# A nanobody against the helical face of a MafI family immunity protein

The site on this MafI family immunity protein from Pseudomonadota posed a problem of mixed chemistry. Its helices and adjoining loops placed aromatic rings, cysteines and prolines beside charged side chains, so a binder had to cover nonpolar surface while accommodating groups that prefer water. All structures and outcomes here were predicted by computation, and none was measured.

Target sequence: MENEIQRTIISLIQRFRGRLADELLDDYQSTAEHGEWGVAFENLCEQLFEFDVFPSEQEFQNICELGESMKIDPQKWCFLAPPKS

Starting nanobody: QVQLVETGGGLVQPGGSLRLSCTASGFDFSSSVMTWYRQAPGKQRELVAVIVIWLNITNYTDSVRGRFTISRDNTKNMVYLQMNSLKPEDTAVYYCNVLNSNSWGQGTQVTVSS

Numbering runs sequentially along each chain and follows no antibody scheme. Every edit was made in the nanobody, and each variant was compared with the parent sequence, the best design at that point. Edits came in pairs, which limited what could be assigned to either one.

## 1. S30G and W54Y

With S30G in CDR1 and W54Y in CDR2, predicted affinity decreased sharply. Binder S30 had hydrogen-bonded to target K84, while binder W54 had covered the target loop from A81 to K84. Glycine removed the hydroxyl and tyrosine offered a smaller ring, so both edits may have loosened the hold on this loop. The variant could not be placed reliably on the target.

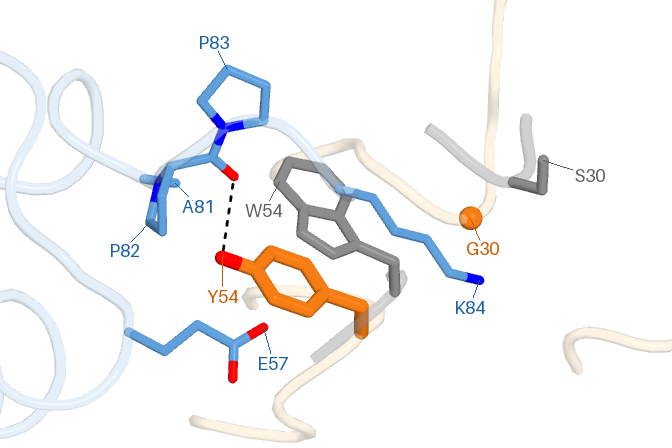
W54Y and S30G near target E57 and A81 to K84, with old side chains gray, new ones orange and target residues blue. Only one of the repeated predictions is pictured each time, with dashes for its possible hydrogen bonds; the text follows the consensus of the predictions, so the two can differ.

## 2. V33R and I57Y

The variant carrying V33R in CDR1 and I57Y in CDR2 scored far below the parent sequence. Binder V33 had only grazed target A81, whereas I57 had rested against target F60 and C64. A long cation or a rigid phenol may have fitted these nonpolar surroundings poorly, but no dependable binding geometry emerged to test the idea.

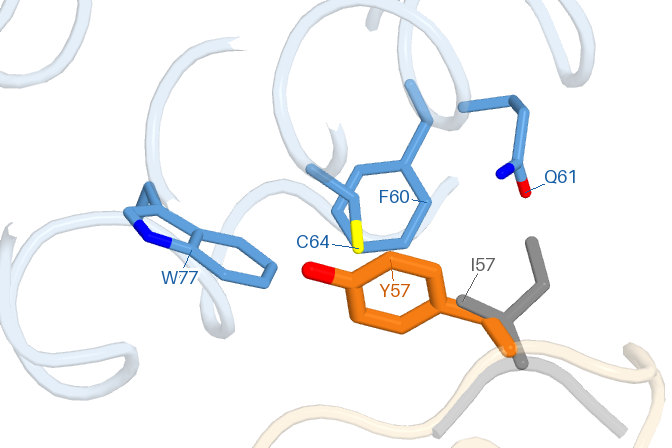
I57Y overlaid on the earlier design's pose, with target F60, Q61, C64 and W77.

## 3. S30F and N59G

S30F and the CDR2 edit N59G greatly improved the modelled interface. Binder position 30 lost its hydrogen bond to target K84, and G59 only skirted target P74 and W77, where asparagine had lain snugly.

The gains appeared nearby: binder L55 reached target F60, binder I57 reached target Q61, and the backbone of binder Y60 hydrogen-bonded to target E68, although binder W54 lost target P83. Removing the side chain at 59 plausibly let CDR2 settle closer to the helices. Both edits were carried forward.

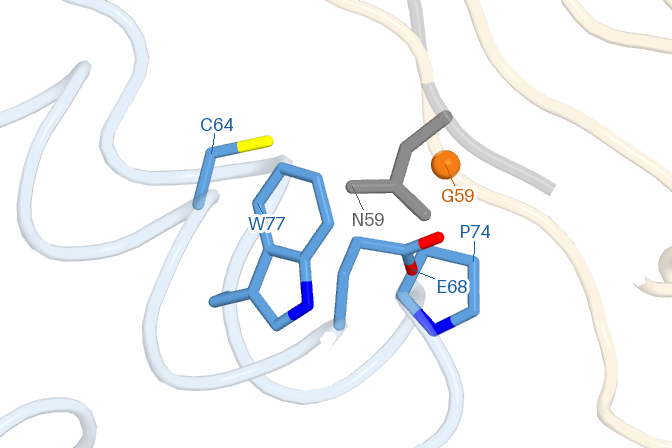
N59G beside target C64, E68, P74 and W77.

## 4. V52I and W54R

Two CDR2 edits, V52I and W54R, were predicted to destabilize the complex. Binder I52 retained valine's contacts with target F60 and A81. R54 formed a salt bridge with target E57 and a hydrogen bond to the target P82 backbone, but gave up tryptophan's packing against target A81 and K84. Binder T61 also lost its hydrogen bond to target D73. The new polar bonds, which must compete with water, apparently did not repay these losses.

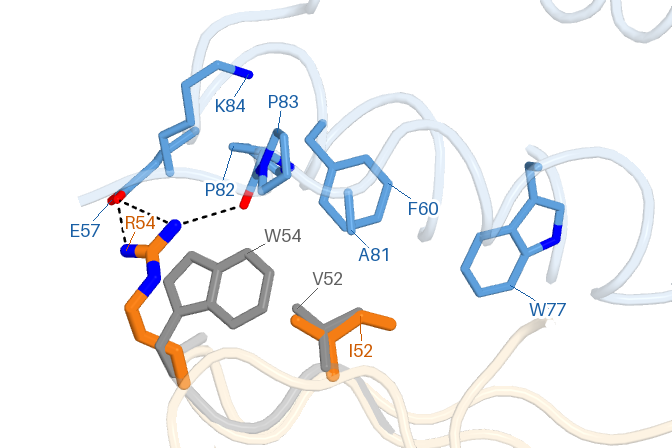
W54R and V52I among target E57, F60, W77 and A81 to K84.

## 5. S31P and G59A

The modelled interface deteriorated markedly with S31P in CDR1 and G59A. Proline made only slight contact with target K84, which serine had rested against. Alanine filled in against target P74 and W77, and binder W54 gained a hydrogen bond to target E57, yet binder V50, V52 and L55 lost target C78, A81 and E57, respectively. Even a methyl group at 59 may have displaced CDR2, though proline could also have distorted CDR1.

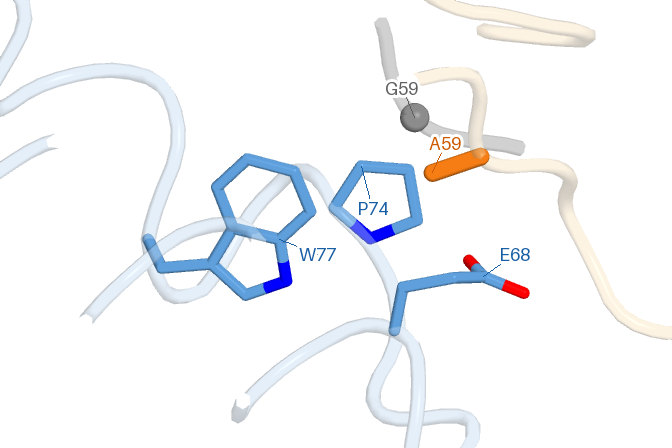
G59A with target E68, P74 and W77.

## 6. V52I and G59P

Pairing V52I with G59P brought a large decrease in predicted affinity. Proline pressed against target E68, P74 and W77, but binder I52 lost target A81. Binder V50, I57 and T61 also lost their respective contacts with target P74, Q61 and D73. Added contact at 59 again coincided with losses around it, suggesting crowding or backbone strain.

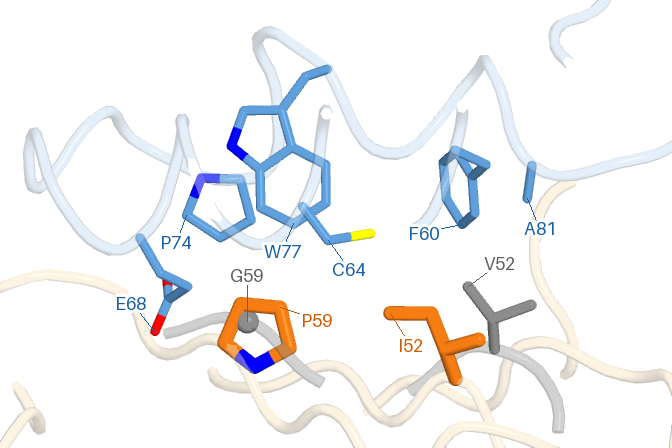
G59P and V52I with target F60, C64, E68, P74, W77 and A81.

## 7. S31V and G59N

S31V with G59N scored far below the parent sequence. Valine replaced the small polar side chain next to target K84, and asparagine returned beside target P74 and W77. The starting design had accommodated N59, so its return alone did not readily explain why this variant's placement became uncertain.

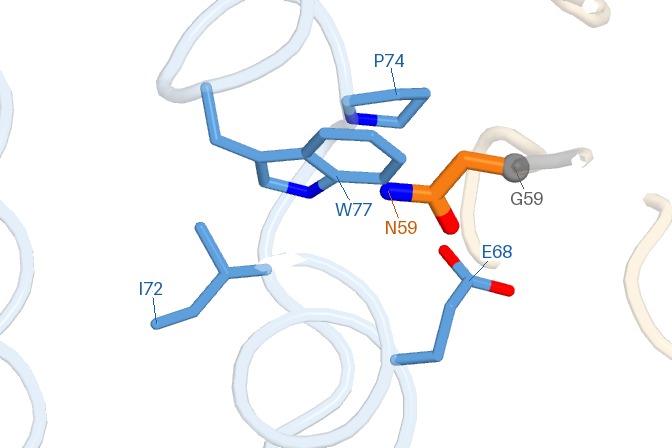
G59N superimposed on the earlier design's pose, near target E68, I72, P74 and W77.

## 8. F30G and W54F

F30G and W54F together were predicted to destabilize the complex severely. G30 made no persistent contact with the target, while F54 left the A81 and K84 loop residues for target E57 and F60. Binder L55 shifted from that pair to target Q61, and binder V52 lost target A81, although binder V50 gained target W77. The smaller ring seemed to compete for its neighbor's site and leave the loop uncovered.

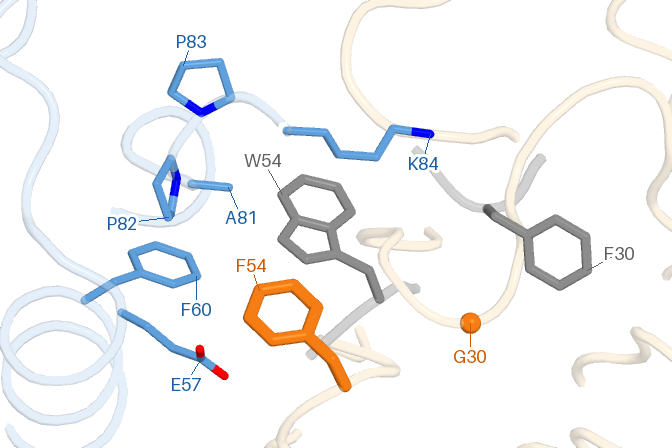
W54F and F30G with target E57, F60 and A81 to K84.

## 9. S31Y and G59Q

Predicted affinity decreased steeply on introducing S31Y and G59Q. Both enlarged small binder residues, one adjoining target K84 and the other facing target E68, P74 and W77. Steric crowding was a reasonable suspicion, but the modelled complex was too uncertain to show it.

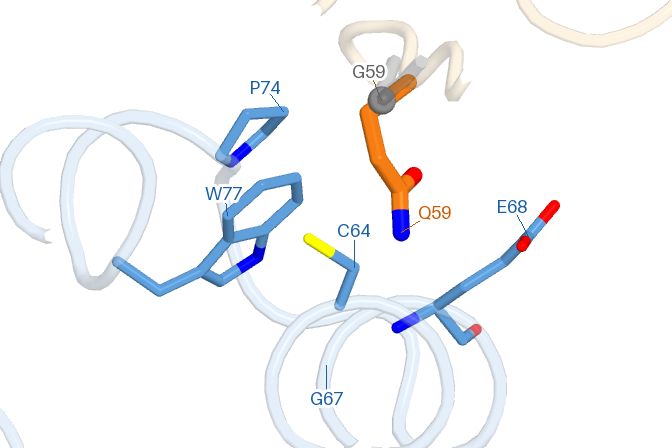
G59Q near target C64, G67, E68, P74 and W77.

## 10. V33Y and V52Y

The combination of V33Y and V52Y scored well below the parent sequence, by a wide margin. Both binder valines had lain near target A81, with V52 also against target F60. Two phenol rings probably exceeded the available space, and no trustworthy arrangement of the chains was found.

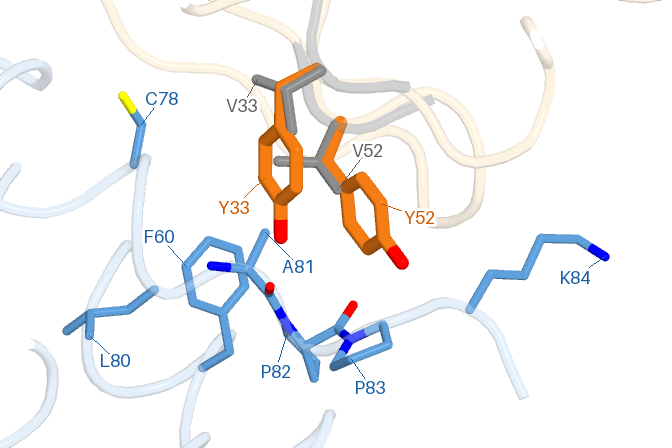
V33Y and V52Y laid onto the earlier design's pose, with target F60, C78 and L80 to K84.

## 11. V52W and T58Y

With V52W and T58Y, both in CDR2, the modelled interface deteriorated greatly. Tryptophan replaced the compact valine that met target F60 and A81, and tyrosine replaced a threonine that had brushed target C64, E68 and W77. This variant also lacked a reliable binding mode, consistent with limited room for aromatic rings along this stretch.

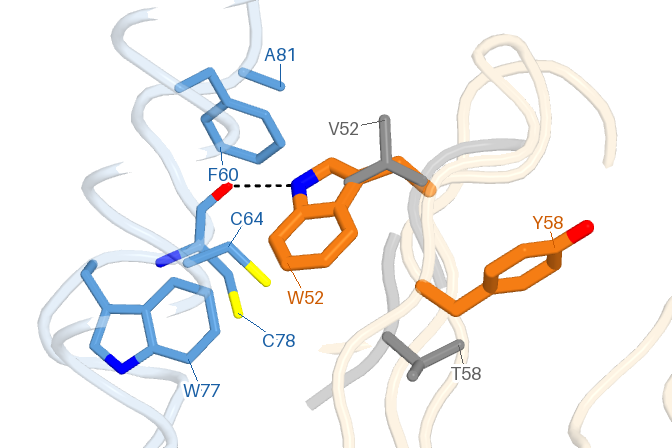
V52W and T58Y with target F60, C64, W77, C78 and A81.

## 12. S31D and L55K

S31D and the CDR2 edit L55K caused a large drop in predicted affinity. Both put a charge near an opposite target charge, yet neither produced a salt bridge. D31 still lay against target K84, but K55 only grazed target E57 and Q61, abandoning leucine's contact with target F60. Binder I57 also lost F60, and binder V52 and W54 lost target A81. Nonpolar coverage appeared to matter more here than matching charges.

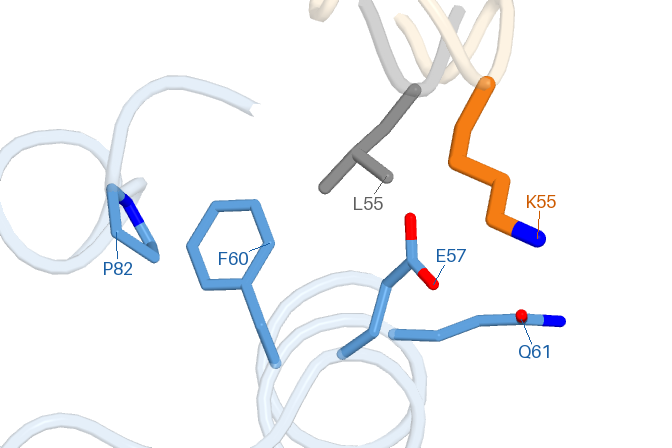
L55K beside target E57, F60, Q61 and P82.

## 13. F30Q and I57M

The variant with F30Q and I57M scored above the parent sequence. Q30, like phenylalanine, made only glancing contact with target K84. M57 kept isoleucine's partners, target F60, Q61 and C64, while binder W54 regained target P83. Flexible methionine may have fitted the helix better, and glutamine may have suited a position with little target cover, but the similar contacts left the cause open. Both edits entered the parent sequence.

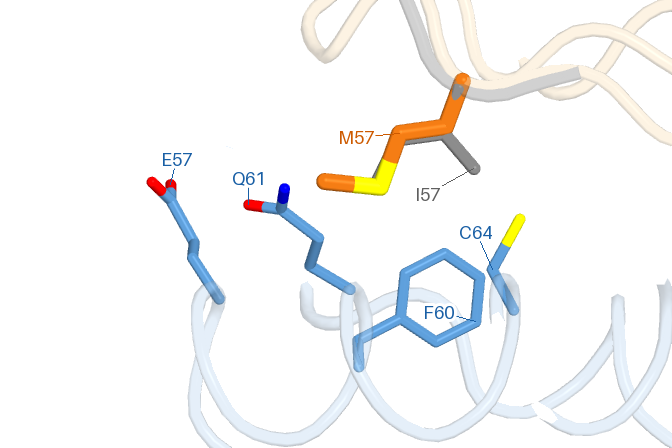
I57M against target E57, F60, Q61 and C64.

## 14. S31R and G59D

S31R with G59D was predicted to destabilize the complex strongly. Arginine introduced a positive charge where serine had met target K84, and aspartate a negative one near target E68. Repulsion or added bulk could have been responsible, although the variant's position on the target remained unresolved.

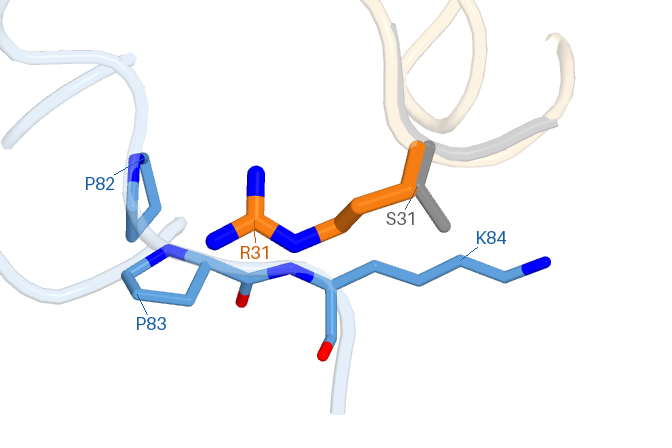
S31R mapped onto the earlier design's pose, beside target P82, P83 and K84.

## 15. L55E and L99F

The modelled interface deteriorated substantially after L55E and the CDR3 edit L99F. Binder E55 gave up leucine's packing and brought a carboxylate close to that of target E57, a likely source of repulsion. F99 kept target C78 but lost target F79. Binder W54 and T61 also parted from target P83 and D73, respectively.

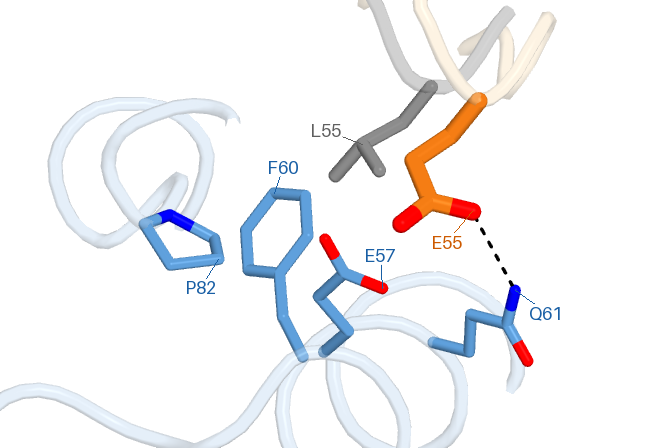
L55E with target E57, F60, Q61 and P82.

## 16. L55I and T58V

L55I and T58V lowered predicted affinity greatly. V58, like threonine, stayed at the fringe of target E68 and W77. I55, however, met target Q61 in place of E57 and F60. Binder M57 gained target E65, while binder V52 and W54 lost target A81, and W54 also lost P83. Branching closer to the backbone at 55 may have shifted CDR2 along the helix and away from the target loop.

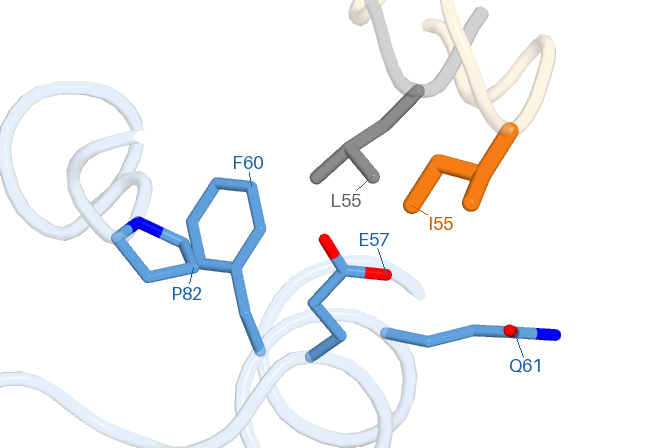
L55I next to target E57, F60, Q61 and P82.

## 17. T58S and L99F

T58S with L99F left predicted affinity essentially unchanged, and the parent sequence was retained. S58 kept threonine's light contacts, and F99 covered target C78 and F79 as leucine had. Binder W54 gained a hydrogen bond to the target P82 backbone, while binder T61 lost its bond to target D73. The tolerance of F99 here pointed to L55E as the likelier liability in variant 15.

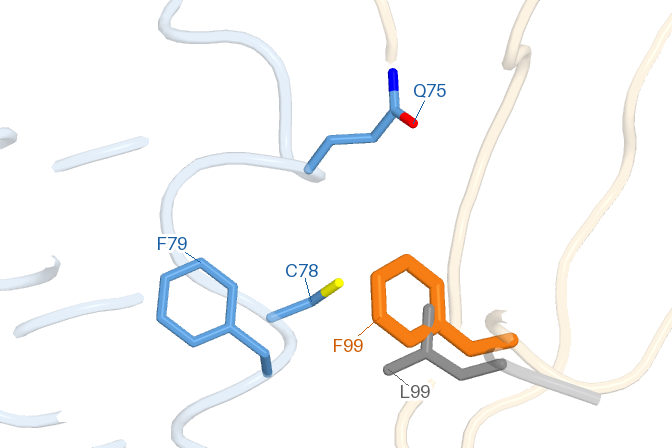
L99F with target Q75, C78 and F79.

## 18. L55I and G59S

Combining L55I with G59S gave a variant that scored far below the parent sequence. S59 hydrogen-bonded to target E68 and lay against target P74 and W77. Yet I55 again moved to target Q61, binder M57 reached target E65, and the same contacts with target A81 and P83 disappeared. This echo of variant 16 implicated the shared L55I edit, leaving serine's own effect unclear.

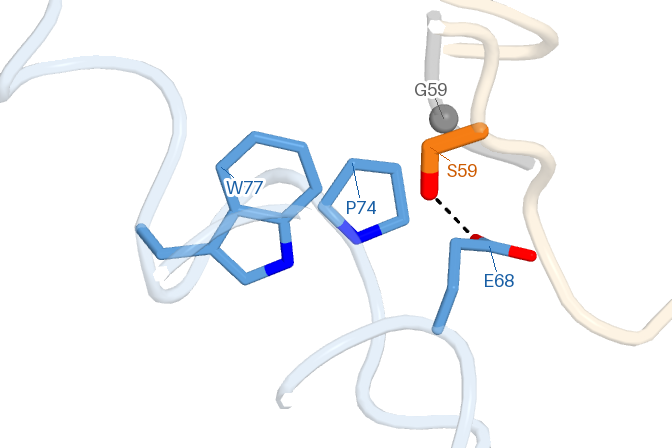
G59S facing target E68, P74 and W77.

## 19. V50A and L55F

The CDR2 edits V50A and L55F made the modelled interface deteriorate sharply. Alanine scarcely reached target P74 and C78, which valine had covered. F55 preserved leucine's contacts with target E57 and F60, but binder M57 lost F60 and binder W54 lost target P83. A gap at 50, crowding at 55, or both could have accounted for the result.

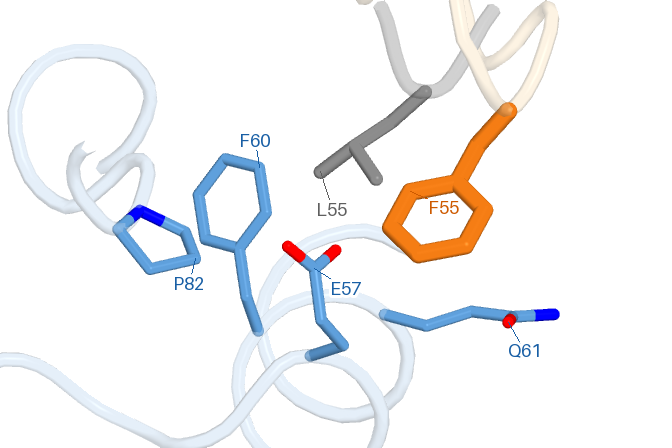
L55F alongside target E57, F60, Q61 and P82.

## The resulting design and what the site favored

Variant 13 was the best overall, differing from the start by S30Q, I57M and N59G. It scored far above the starting nanobody, and its interface was predicted with confidence.

Final sequence: QVQLVETGGGLVQPGGSLRLSCTASGFDFQSSVMTWYRQAPGKQRELVAVIVIWLNMTGYTDSVRGRFTISRDNTKNMVYLQMNSLKPEDTAVYYCNVLNSNSWGQGTQVTVSS

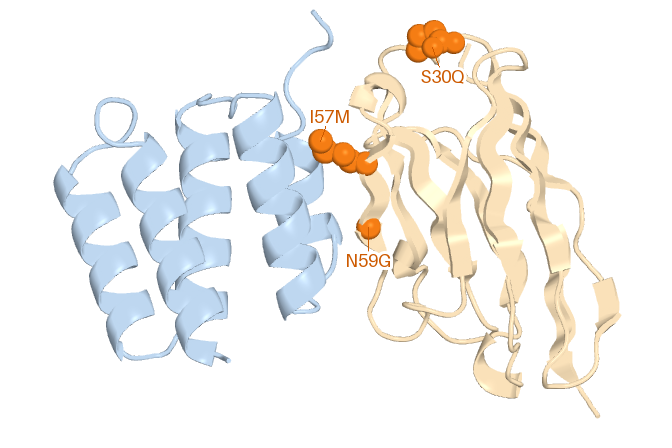
The whole final complex, with the target pale blue, the binder pale orange and side chains that differ from the start as orange spheres.

The predictions favored a closely fitted, mostly nonpolar CDR2. Binder V50 covered target P74 and C78, compact V52 met target F60 and A81, and the broad ring of W54 spanned the target loop from A81 to K84. Leucine at 55 and methionine at 57 shared target F60, while glycine at 59 appeared to permit a close approach to target P74 and W77.

Around this core, binder L47 covered target P74 and Q75, and position 99 accepted leucine or phenylalanine against target C78 and F79. The framework supplied polar links, from the binder Y60 backbone and R65 to target E68 and from binder T61 to target D73. Near target K84, the predictions favored small serine at 31 and accepted glutamine at 30.

Within the limits of paired edits, the predictions argued against any side chain at 59, aromatic rings at 52, bulky residues at 33, glycine at 30, and replacement of S31 or W54. At 55 they disfavored both charge and a change of shape. A new salt bridge or hydrogen bond was generally a poor exchange when it came with lost coverage of target F60 or the loop beginning at A81.